# Fitting an antibody to the loop and helices of an ArnR1-like domain

An arginine stands out on this site, offering a positive charge and a long side chain to pack against at the end of a proline-containing loop. The target is an ArnR1-like winged helix-turn-helix domain-containing protein from Nitrososphaeria, and the binder is an antibody Fv. All structures and binding effects described here were computed, and none was measured.

Target sequence: MDKRNRFEIVADILTVLEREGAMYKTQIANKCNLDTRMLGRYIDMLLDARLITHDPDQPRAFIITDEGRRYLILYRRIKQMLSDYEFNLH

Starting antibody: VH: EVQLVESGGGLVQPGGSLRLSCAASGFFSSDIWLHWVRQAPGKGLEWVASILPSHGVTYYADSVKGRFTISADTSKNTAYLQMNSLRAEDTAVYYCAREYVGSDPPGFDYWGQGTLVTVSS VL: DIQMTQSPSSLSASVGDRVTITCRASQSVQDILAWYQQKPGKAPKLLIYSASNLQSGVPSRFSGSRSGTDFTLTISSLQPEDFATYYCQQYRNTPYTFGQGTKVEIK

Predicted starting complex, target first:
Amino acid sequence: MDKRNRFEIVADILTVLEREGAMYKTQIANKCNLDTRMLGRYIDMLLDARLITHDPDQPRAFIITDEGRRYLILYRRIKQMLSDYEFNLH
Amino acid sequence: EVQLVESGGGLVQPGGSLRLSCAASGFFSSDIWLHWVRQAPGKGLEWVASILPSHGVTYYADSVKGRFTISADTSKNTAYLQMNSLRAEDTAVYYCAREYVGSDPPGFDYWGQGTLVTVSS
Amino acid sequence: DIQMTQSPSSLSASVGDRVTITCRASQSVQDILAWYQQKPGKAPKLLIYSASNLQSGVPSRFSGSRSGTDFTLTISSLQPEDFATYYCQQYRNTPYTFGQGTKVEIK
């Protein structure tokens, strides 16, 4: 029942975009279990960080960038490292 | 209330340049798309260009790509259309229009009065 | 590019008539379609957005519907102020495209 931290929420958003392609804000909010206002703040941050961008043909839709895919690779590797050390972490 | 006012239209020779302005009052409090739509005399509506000023994202019709540049100055609540290498077929009334960025795309809900651009020898 | 084919290009009608204007998209635009009214010398006015949602301040005699790539604007009982040109517009994909317009005239 833990609430997701900010890095997990970013990873969830980027994973949905990687899997589904171009998506509207409301579709992302539904898939990631975020309210529209909270998602809006994440979308602004992700655009500023260039982890996502507007779709070239659908201006209201967002797509993951190559830098966003690099974030997912790094995030998943960090998670695996922590899982590999689980009974040694405390 | 939202109000949009275009200016900068006029008569220009082919190959010339004009800069149109769209001054907005009563907004820029959130993400707003600004659009240019033109209408040649006695003809239908043609989308020209769009900008999302908060992130500087722009889109253009193929007929104007490379000749027209849309921009915005959020400190002045104003969008611009720089029109270069003008052609006779660019003759039209140019409207600016607003689209609020929301969860349900609302279409172009506010329009200015238009400004006439005439490209003639 | 997504082409919007609007029909008829003009029609004549009397006050009180039911008027139907259609618009076909060359490919799916989902519900991301608007209808505008334009009177001579004026800017377009938004009537319907998202295919079927009535814009605030627009009379309830206007309605929109979708069946696949076919869209319909209906005026249930035409009023004197409804004589104008009507445009559909897809705003899903750039370039955003309008139908060629339907002029509604007094019979």

Numbering is sequential along each chain. Antibody residues are marked HC (heavy chain) or LC (light chain), and unmarked residues are the target's. Each variant was built on, and compared with, the best design so far.

## LC CDR3 and the Asp57–Arg60 loop

LC Y91L+R92F was disfavored by the calculation. LC Tyr91 had packed against Arg60 and hydrogen-bonded to it through its own backbone, while LC Arg92 had bonded to Gln58, which a phenylalanine side chain cannot do. The variant had no reliable pose.

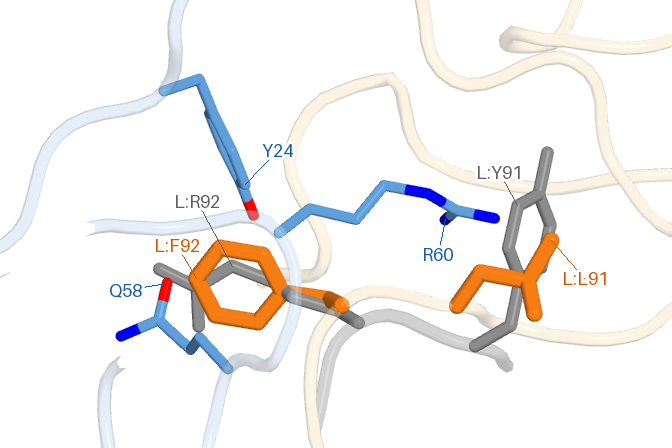
LC R92F and Y91L near Tyr24, Gln58 and Arg60, with old side chains gray, new ones orange and target residues blue. In every panel, a dashed line is a polar contact in that particular model; only those that persist from model to model count as bonds in the text.

HC W33F + LC Y91E was predicted to diminish binding sharply, and no dependable complex emerged. HC Trp33, in CDR1, had rested on Pro59. Shrinking that ring while removing the one beside Arg60 may have cost more packing than an added negative charge could repay.

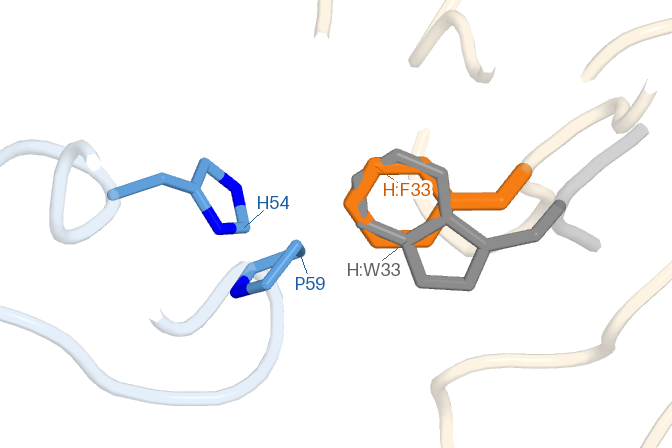
HC W33F with His54 and Pro59.

The calculation strongly disfavored HC L52D + LC R92Y+T94S+Y96S, leaving its pose uncertain. HC Leu52 had only grazed His54, but LC Arg92 had bonded to Gln58, and LC Thr94 and LC Tyr96 had flanked Pro59. Serines offer a proline little nonpolar surface.

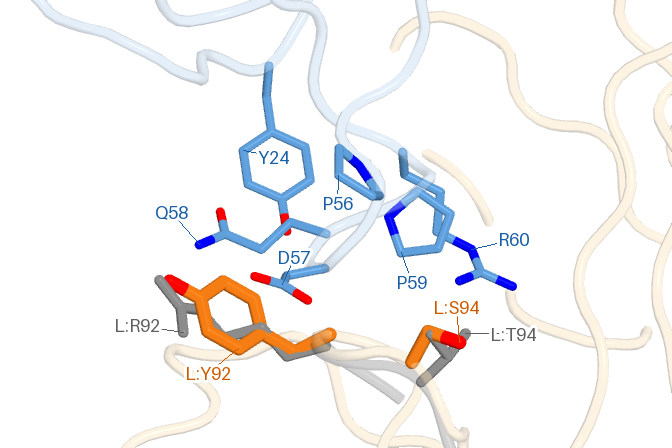
LC R92Y and T94S with Tyr24 and Pro56 through Arg60.

## Around Leu47, Thr26 and Pro59

HC H55L+Y59T + LC T94K was also predicted to diminish binding greatly, with no trustworthy pose. In CDR2, HC His55 had leaned on Leu47, and HC Tyr59 had covered Pro56 and Pro59 while bonding to the Asp55 backbone. Threonine probably lacked that reach, and LC Lys94 put a charge where threonine had met Pro59.

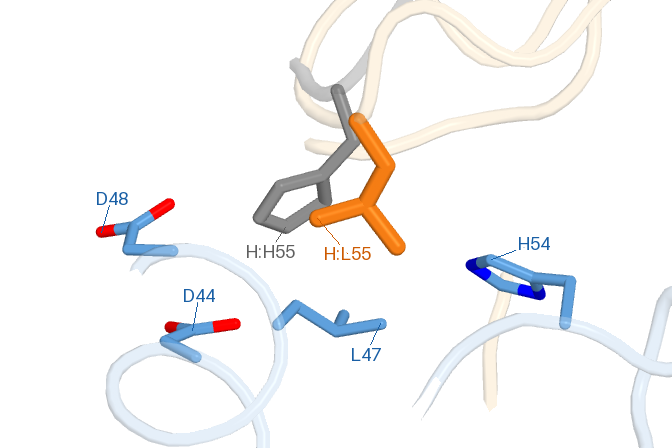
HC H55L, laid onto the earlier design's pose, with Asp44, Leu47, Asp48 and His54.

HC S103M + LC I32V+Y96F left predicted binding about unchanged and was not kept. In CDR3, HC Met103 reached Lys25, Thr26, Thr36 and Leu39, where serine had scarcely met Thr26, but LC Val32 in CDR1 nearly lost Tyr24. These effects may have canceled. LC Phe96 still packed on Pro59, suggesting that the hydroxyl was dispensable.

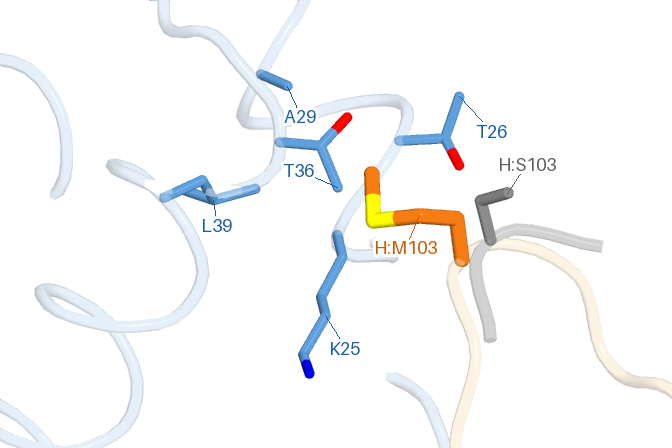
HC S103M among Lys25, Thr26, Ala29, Thr36 and Leu39.

LC Y91G+T94Y+Y96G was heavily disfavored by the calculation and could not be placed reliably. The glycines removed rings that had met Arg60 and Pro59, and tyrosine may have crowded the spot where LC Thr94 paired its backbone with that of Asp57.

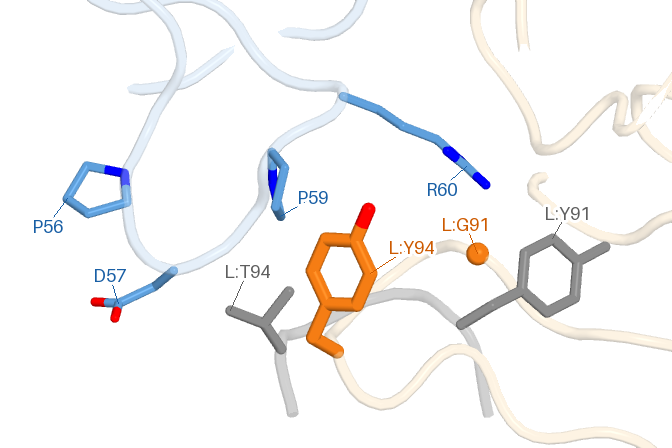
LC T94Y and Y91G with Pro56, Asp57, Pro59 and Arg60.

For HC L52Y+E99Q, predicted binding fell steeply, again without a credible pose. Neutralizing HC Glu99 in CDR3 ruled out its salt bridge to Arg60, and HC Tyr52 added bulk near His54. Either could have been responsible.

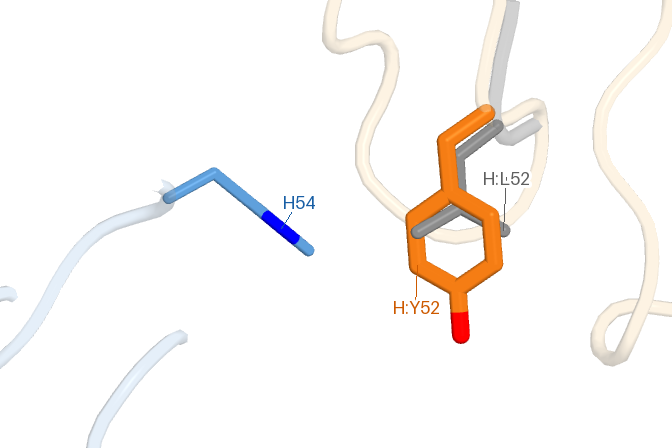
HC L52Y beside His54.

## HC CDR2 and the Asp44–Asp48 helix

HC H55R+Y59W + LC R92K was favored by the calculation and became the best design so far. HC Arg55 kept the contact with Leu47, added salt bridges to Asp44 and Asp48, and bonded to the Asp44 backbone, a plausible match of charge to an acidic helix. HC Trp59 lay against His54 and Pro59 and bonded to the backbone of Pro56 instead of Asp55. LC Lys92 preserved the bond to Gln58.

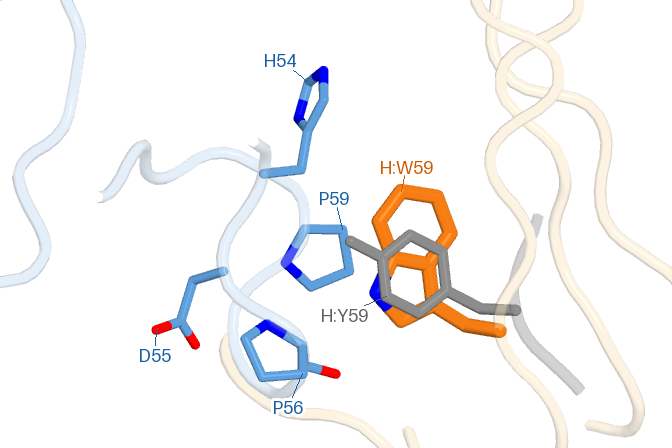
HC Y59W with His54, Asp55, Pro56 and Pro59.

HC W59Y + LC I32E+K92Y+N93R was predicted to boost binding and was carried forward. The restored HC Tyr59 regained its Asp55 bond. LC Glu32 still packed on Tyr24, as isoleucine had, but also hydrogen-bonded to it and formed a salt bridge with Arg60. LC Tyr92 traded the Gln58 bond for packing, while LC Arg93, replacing a loosely engaged asparagine, now bonded to Gln58. No single replacement could be credited.

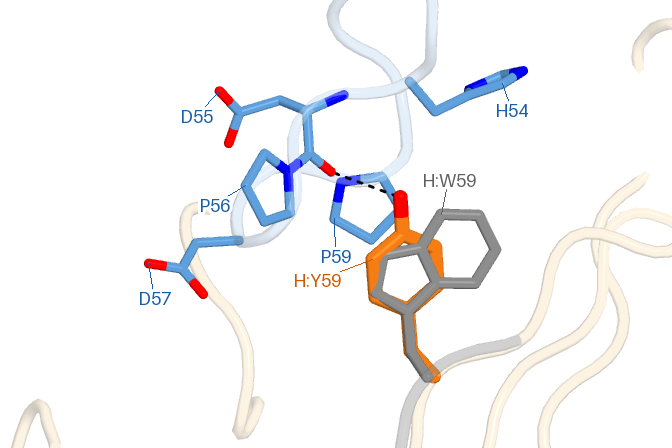
HC W59Y with His54 through Asp57 and Pro59.

The calculation disfavored HC W33F+R55H+V101S + LC Y91D. HC His55 gave up the salt bridges to the helix, though it hydrogen-bonded to Asp48. HC Phe33 still touched Pro59 and HC Ser101 still touched Arg60, while LC Asp91 exchanged packing on Arg60 for a salt bridge. The new charge pair apparently did not make up for the combined losses.

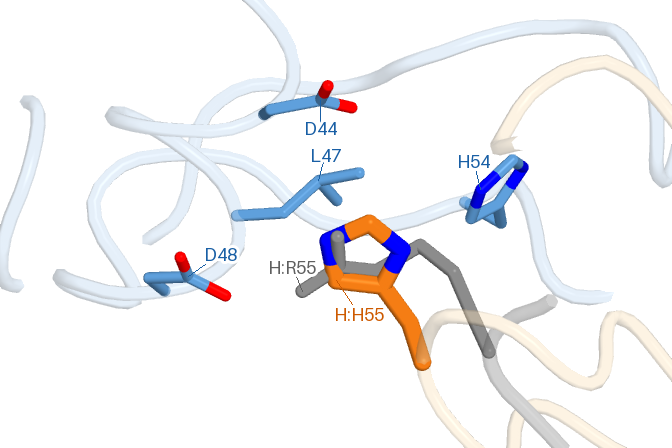
HC R55H with Asp44, Leu47, Asp48 and His54.

## The Tyr24–Gln27 edge and the neighboring loop

HC P106G + LC Q30R was predicted to boost binding and became the new best design so far. Neither original residue had held a steady contact, and the new ones only brushed the target, HC Gly106 at Arg60 and LC Arg30 at Tyr24, Gln27 and Gln58. However, HC Asp104 now packed on Tyr24 and hydrogen-bonded to Thr26, although LC Tyr91 and LC Arg93 lost their hydrogen bonds to Arg60 and Gln58. Glycine's flexibility may have let HC CDR3 settle differently.

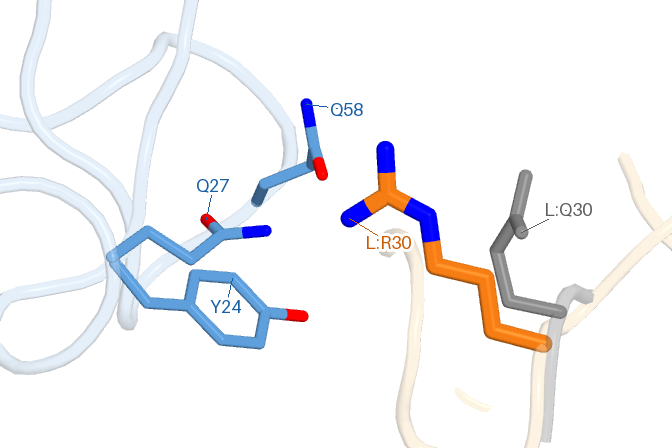
LC Q30R near Tyr24, Gln27 and Gln58.

HC W33H + LC R30K+R93K was strongly disfavored by the calculation. HC His33 kept touching Pro59, but LC Lys30 made no lasting contact, and LC Lys93 lacked the salt bridge that arginine had by then formed with Asp57. HC Asp104 also slipped from Tyr24. Conserving charge did not conserve the contacts.

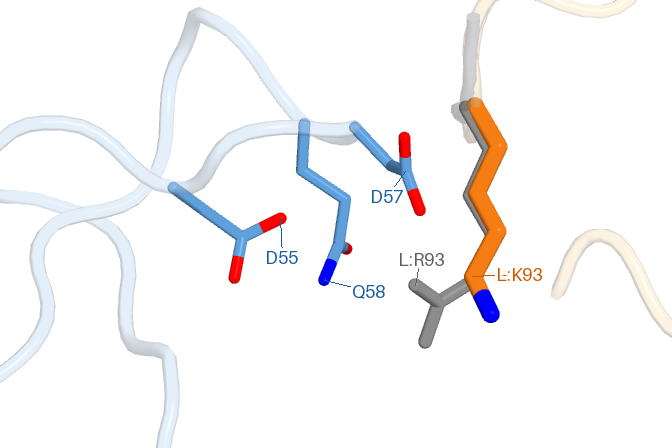
LC R93K with Asp55, Asp57 and Gln58.

A large drop in predicted binding followed HC D31F+Y59N+S103A + LC Y92H. HC Phe31, in CDR1, forfeited a salt bridge to Lys25, HC Asn59 lost Asp55 and Pro56, and LC His92 merely skimmed Gln58. HC Ala103 gained a backbone bond to Thr26, but HC Asp104 lost contacts there.

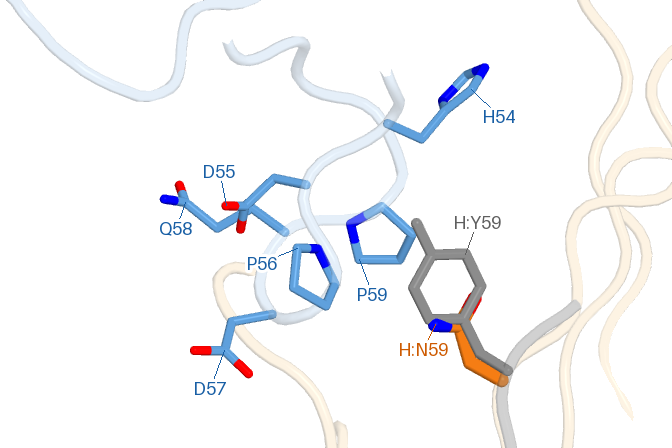
HC Y59N along His54 through Pro59.

HC Y59M+D104S was predicted to diminish binding severely. HC Met59 covered both prolines but could not bond to Asp55. HC Ser104 hardly reached Thr26, whereas aspartate had bonded to that side chain and to the Lys25 and Thr26 backbone. A carboxylate probably suits this spot because backbone NH groups near a helix start often lack partners.

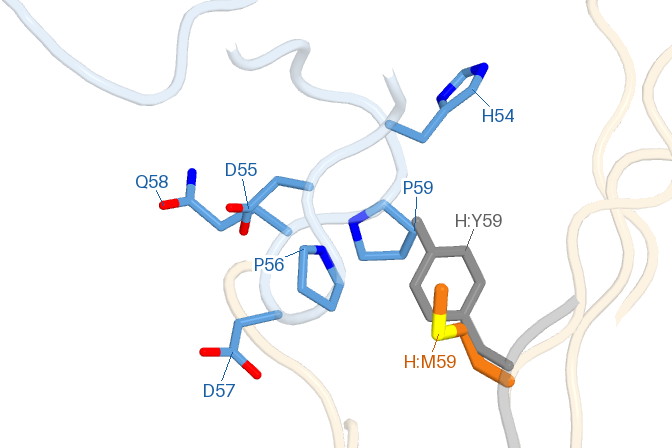
HC Y59M along His54 through Pro59.

With LC Y91L+Y92R, predicted binding declined. LC Arg92 hydrogen-bonded to Tyr24 and Gln58, but LC Leu91 largely let go of Arg60, and HC Asp104 lost contacts with Tyr24 and Thr26. A flat ring may support the arginine better than a branched side chain.

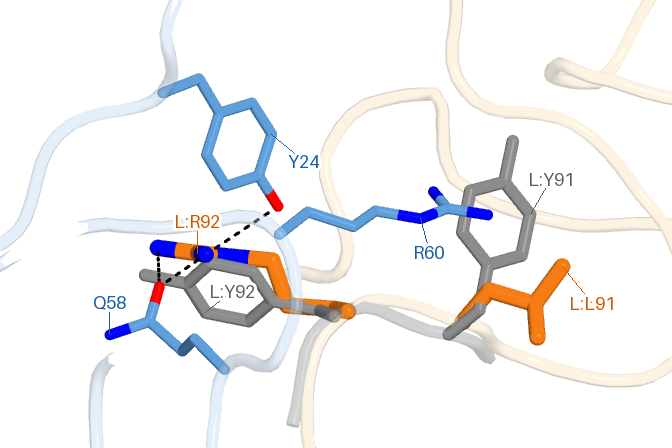
LC Y92R and Y91L with Tyr24, Gln58 and Arg60.

## Both sides of the His54–Pro59 stretch

The calculation strongly disfavored HC R55S+Y59D+S103A + LC T94Y and found no reliable pose. HC Ser55 could not form the salt bridges to the helix, HC Asp59 put negative charge near Asp55, and LC Tyr94 again added bulk beside Asp57. The change at lightly engaged HC Ser103 seemed a less likely cause.

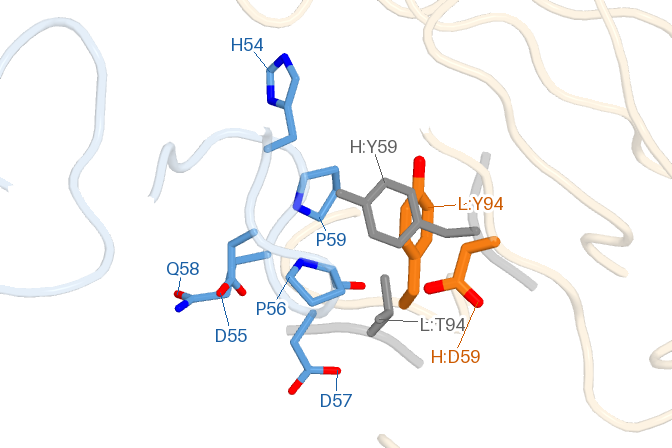
LC T94Y and HC Y59D with His54 through Pro59.

HC R55H + LC T94V was neither favored nor disfavored by the calculation, so it was set aside. LC Val94, shaped like threonine, kept the backbone pairing with Asp57 and the packing on Pro59. HC His55 retained only Leu47, while HC Ser30 picked up a bond to Asp44. The helix salt bridges therefore appeared dispensable in this combination.

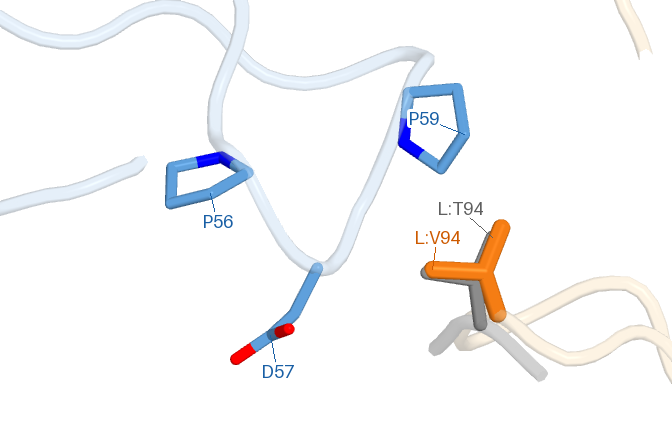
LC T94V with Pro56, Asp57 and Pro59.

HC V57A+Y59F+V101Q + LC Y96M was predicted to diminish binding greatly. HC Phe59 covered the prolines but had no hydroxyl for Asp55. HC Ala57 withdrew from His54, HC Gln101 from Arg60 and LC Met96 from Pro59, and HC Asp104 lost contacts too. The cost was probably shared.

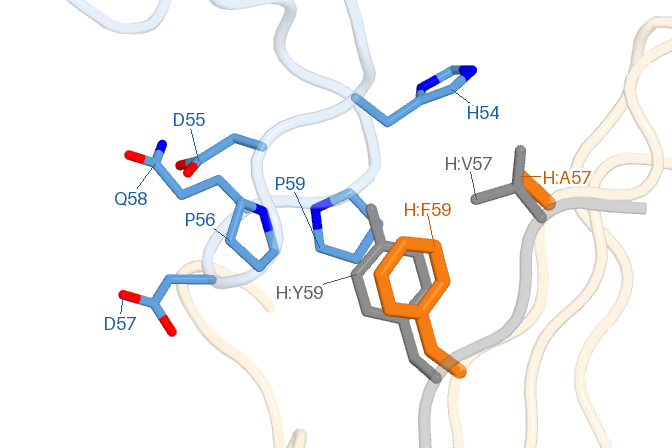
HC Y59F and V57A with His54 through Pro59.

## The whole interface

The best design overall carried HC H55R+P106G + LC Q30R+I32E+R92Y+N93R. The calculation favored it far above the start and modelled its interface with confidence.

Final antibody: VH: EVQLVESGGGLVQPGGSLRLSCAASGFFSSDIWLHWVRQAPGKGLEWVASILPSRGVTYYADSVKGRFTISADTSKNTAYLQMNSLRAEDTAVYYCAREYVGSDPGGFDYWGQGTLVTVSS VL: DIQMTQSPSSLSASVGDRVTITCRASQSVRDELAWYQQKPGKAPKLLIYSASNLQSGVPSRFSGSRSGTDFTLTISSLQPEDFATYYCQQYYRTPYTFGQGTKVEIK

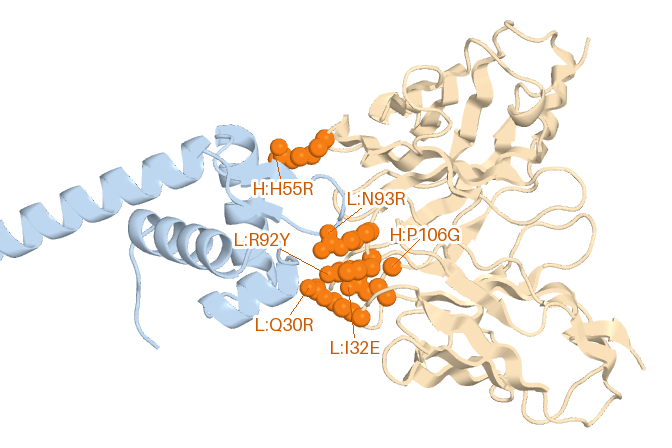
The final complex, with the target pale blue, the antibody pale orange and side chains that differ from the start as orange spheres.

The predictions favor surrounding Pro59 with aromatic rings from HC Trp33, HC Tyr59 and LC Tyr96, with a compact, branched threonine or valine at LC position 94. HC position 59 appears to need both a ring and a donor that reaches the target backbone, as tyrosine and tryptophan provide. Around Arg60, they favor packing from LC Tyr91 and HC Val101, with LC Glu32 supplying the opposite charge.

At the edges, the favored design uses HC Asp104 for the Lys25–Thr26 backbone, with a flexible HC Gly106 nearby, and HC Asp31 for the Lys25 charge. LC Tyr92 and LC Arg93 cover Gln58 and Asp57. HC Arg55 complements the acidic helix, although histidine served in one combination.

The calculations argue against stripping the rings around Pro59 and Arg60, putting bulk at LC position 94, or dislodging HC Asp104. Because replacements always came in groups, these preferences remain inferences.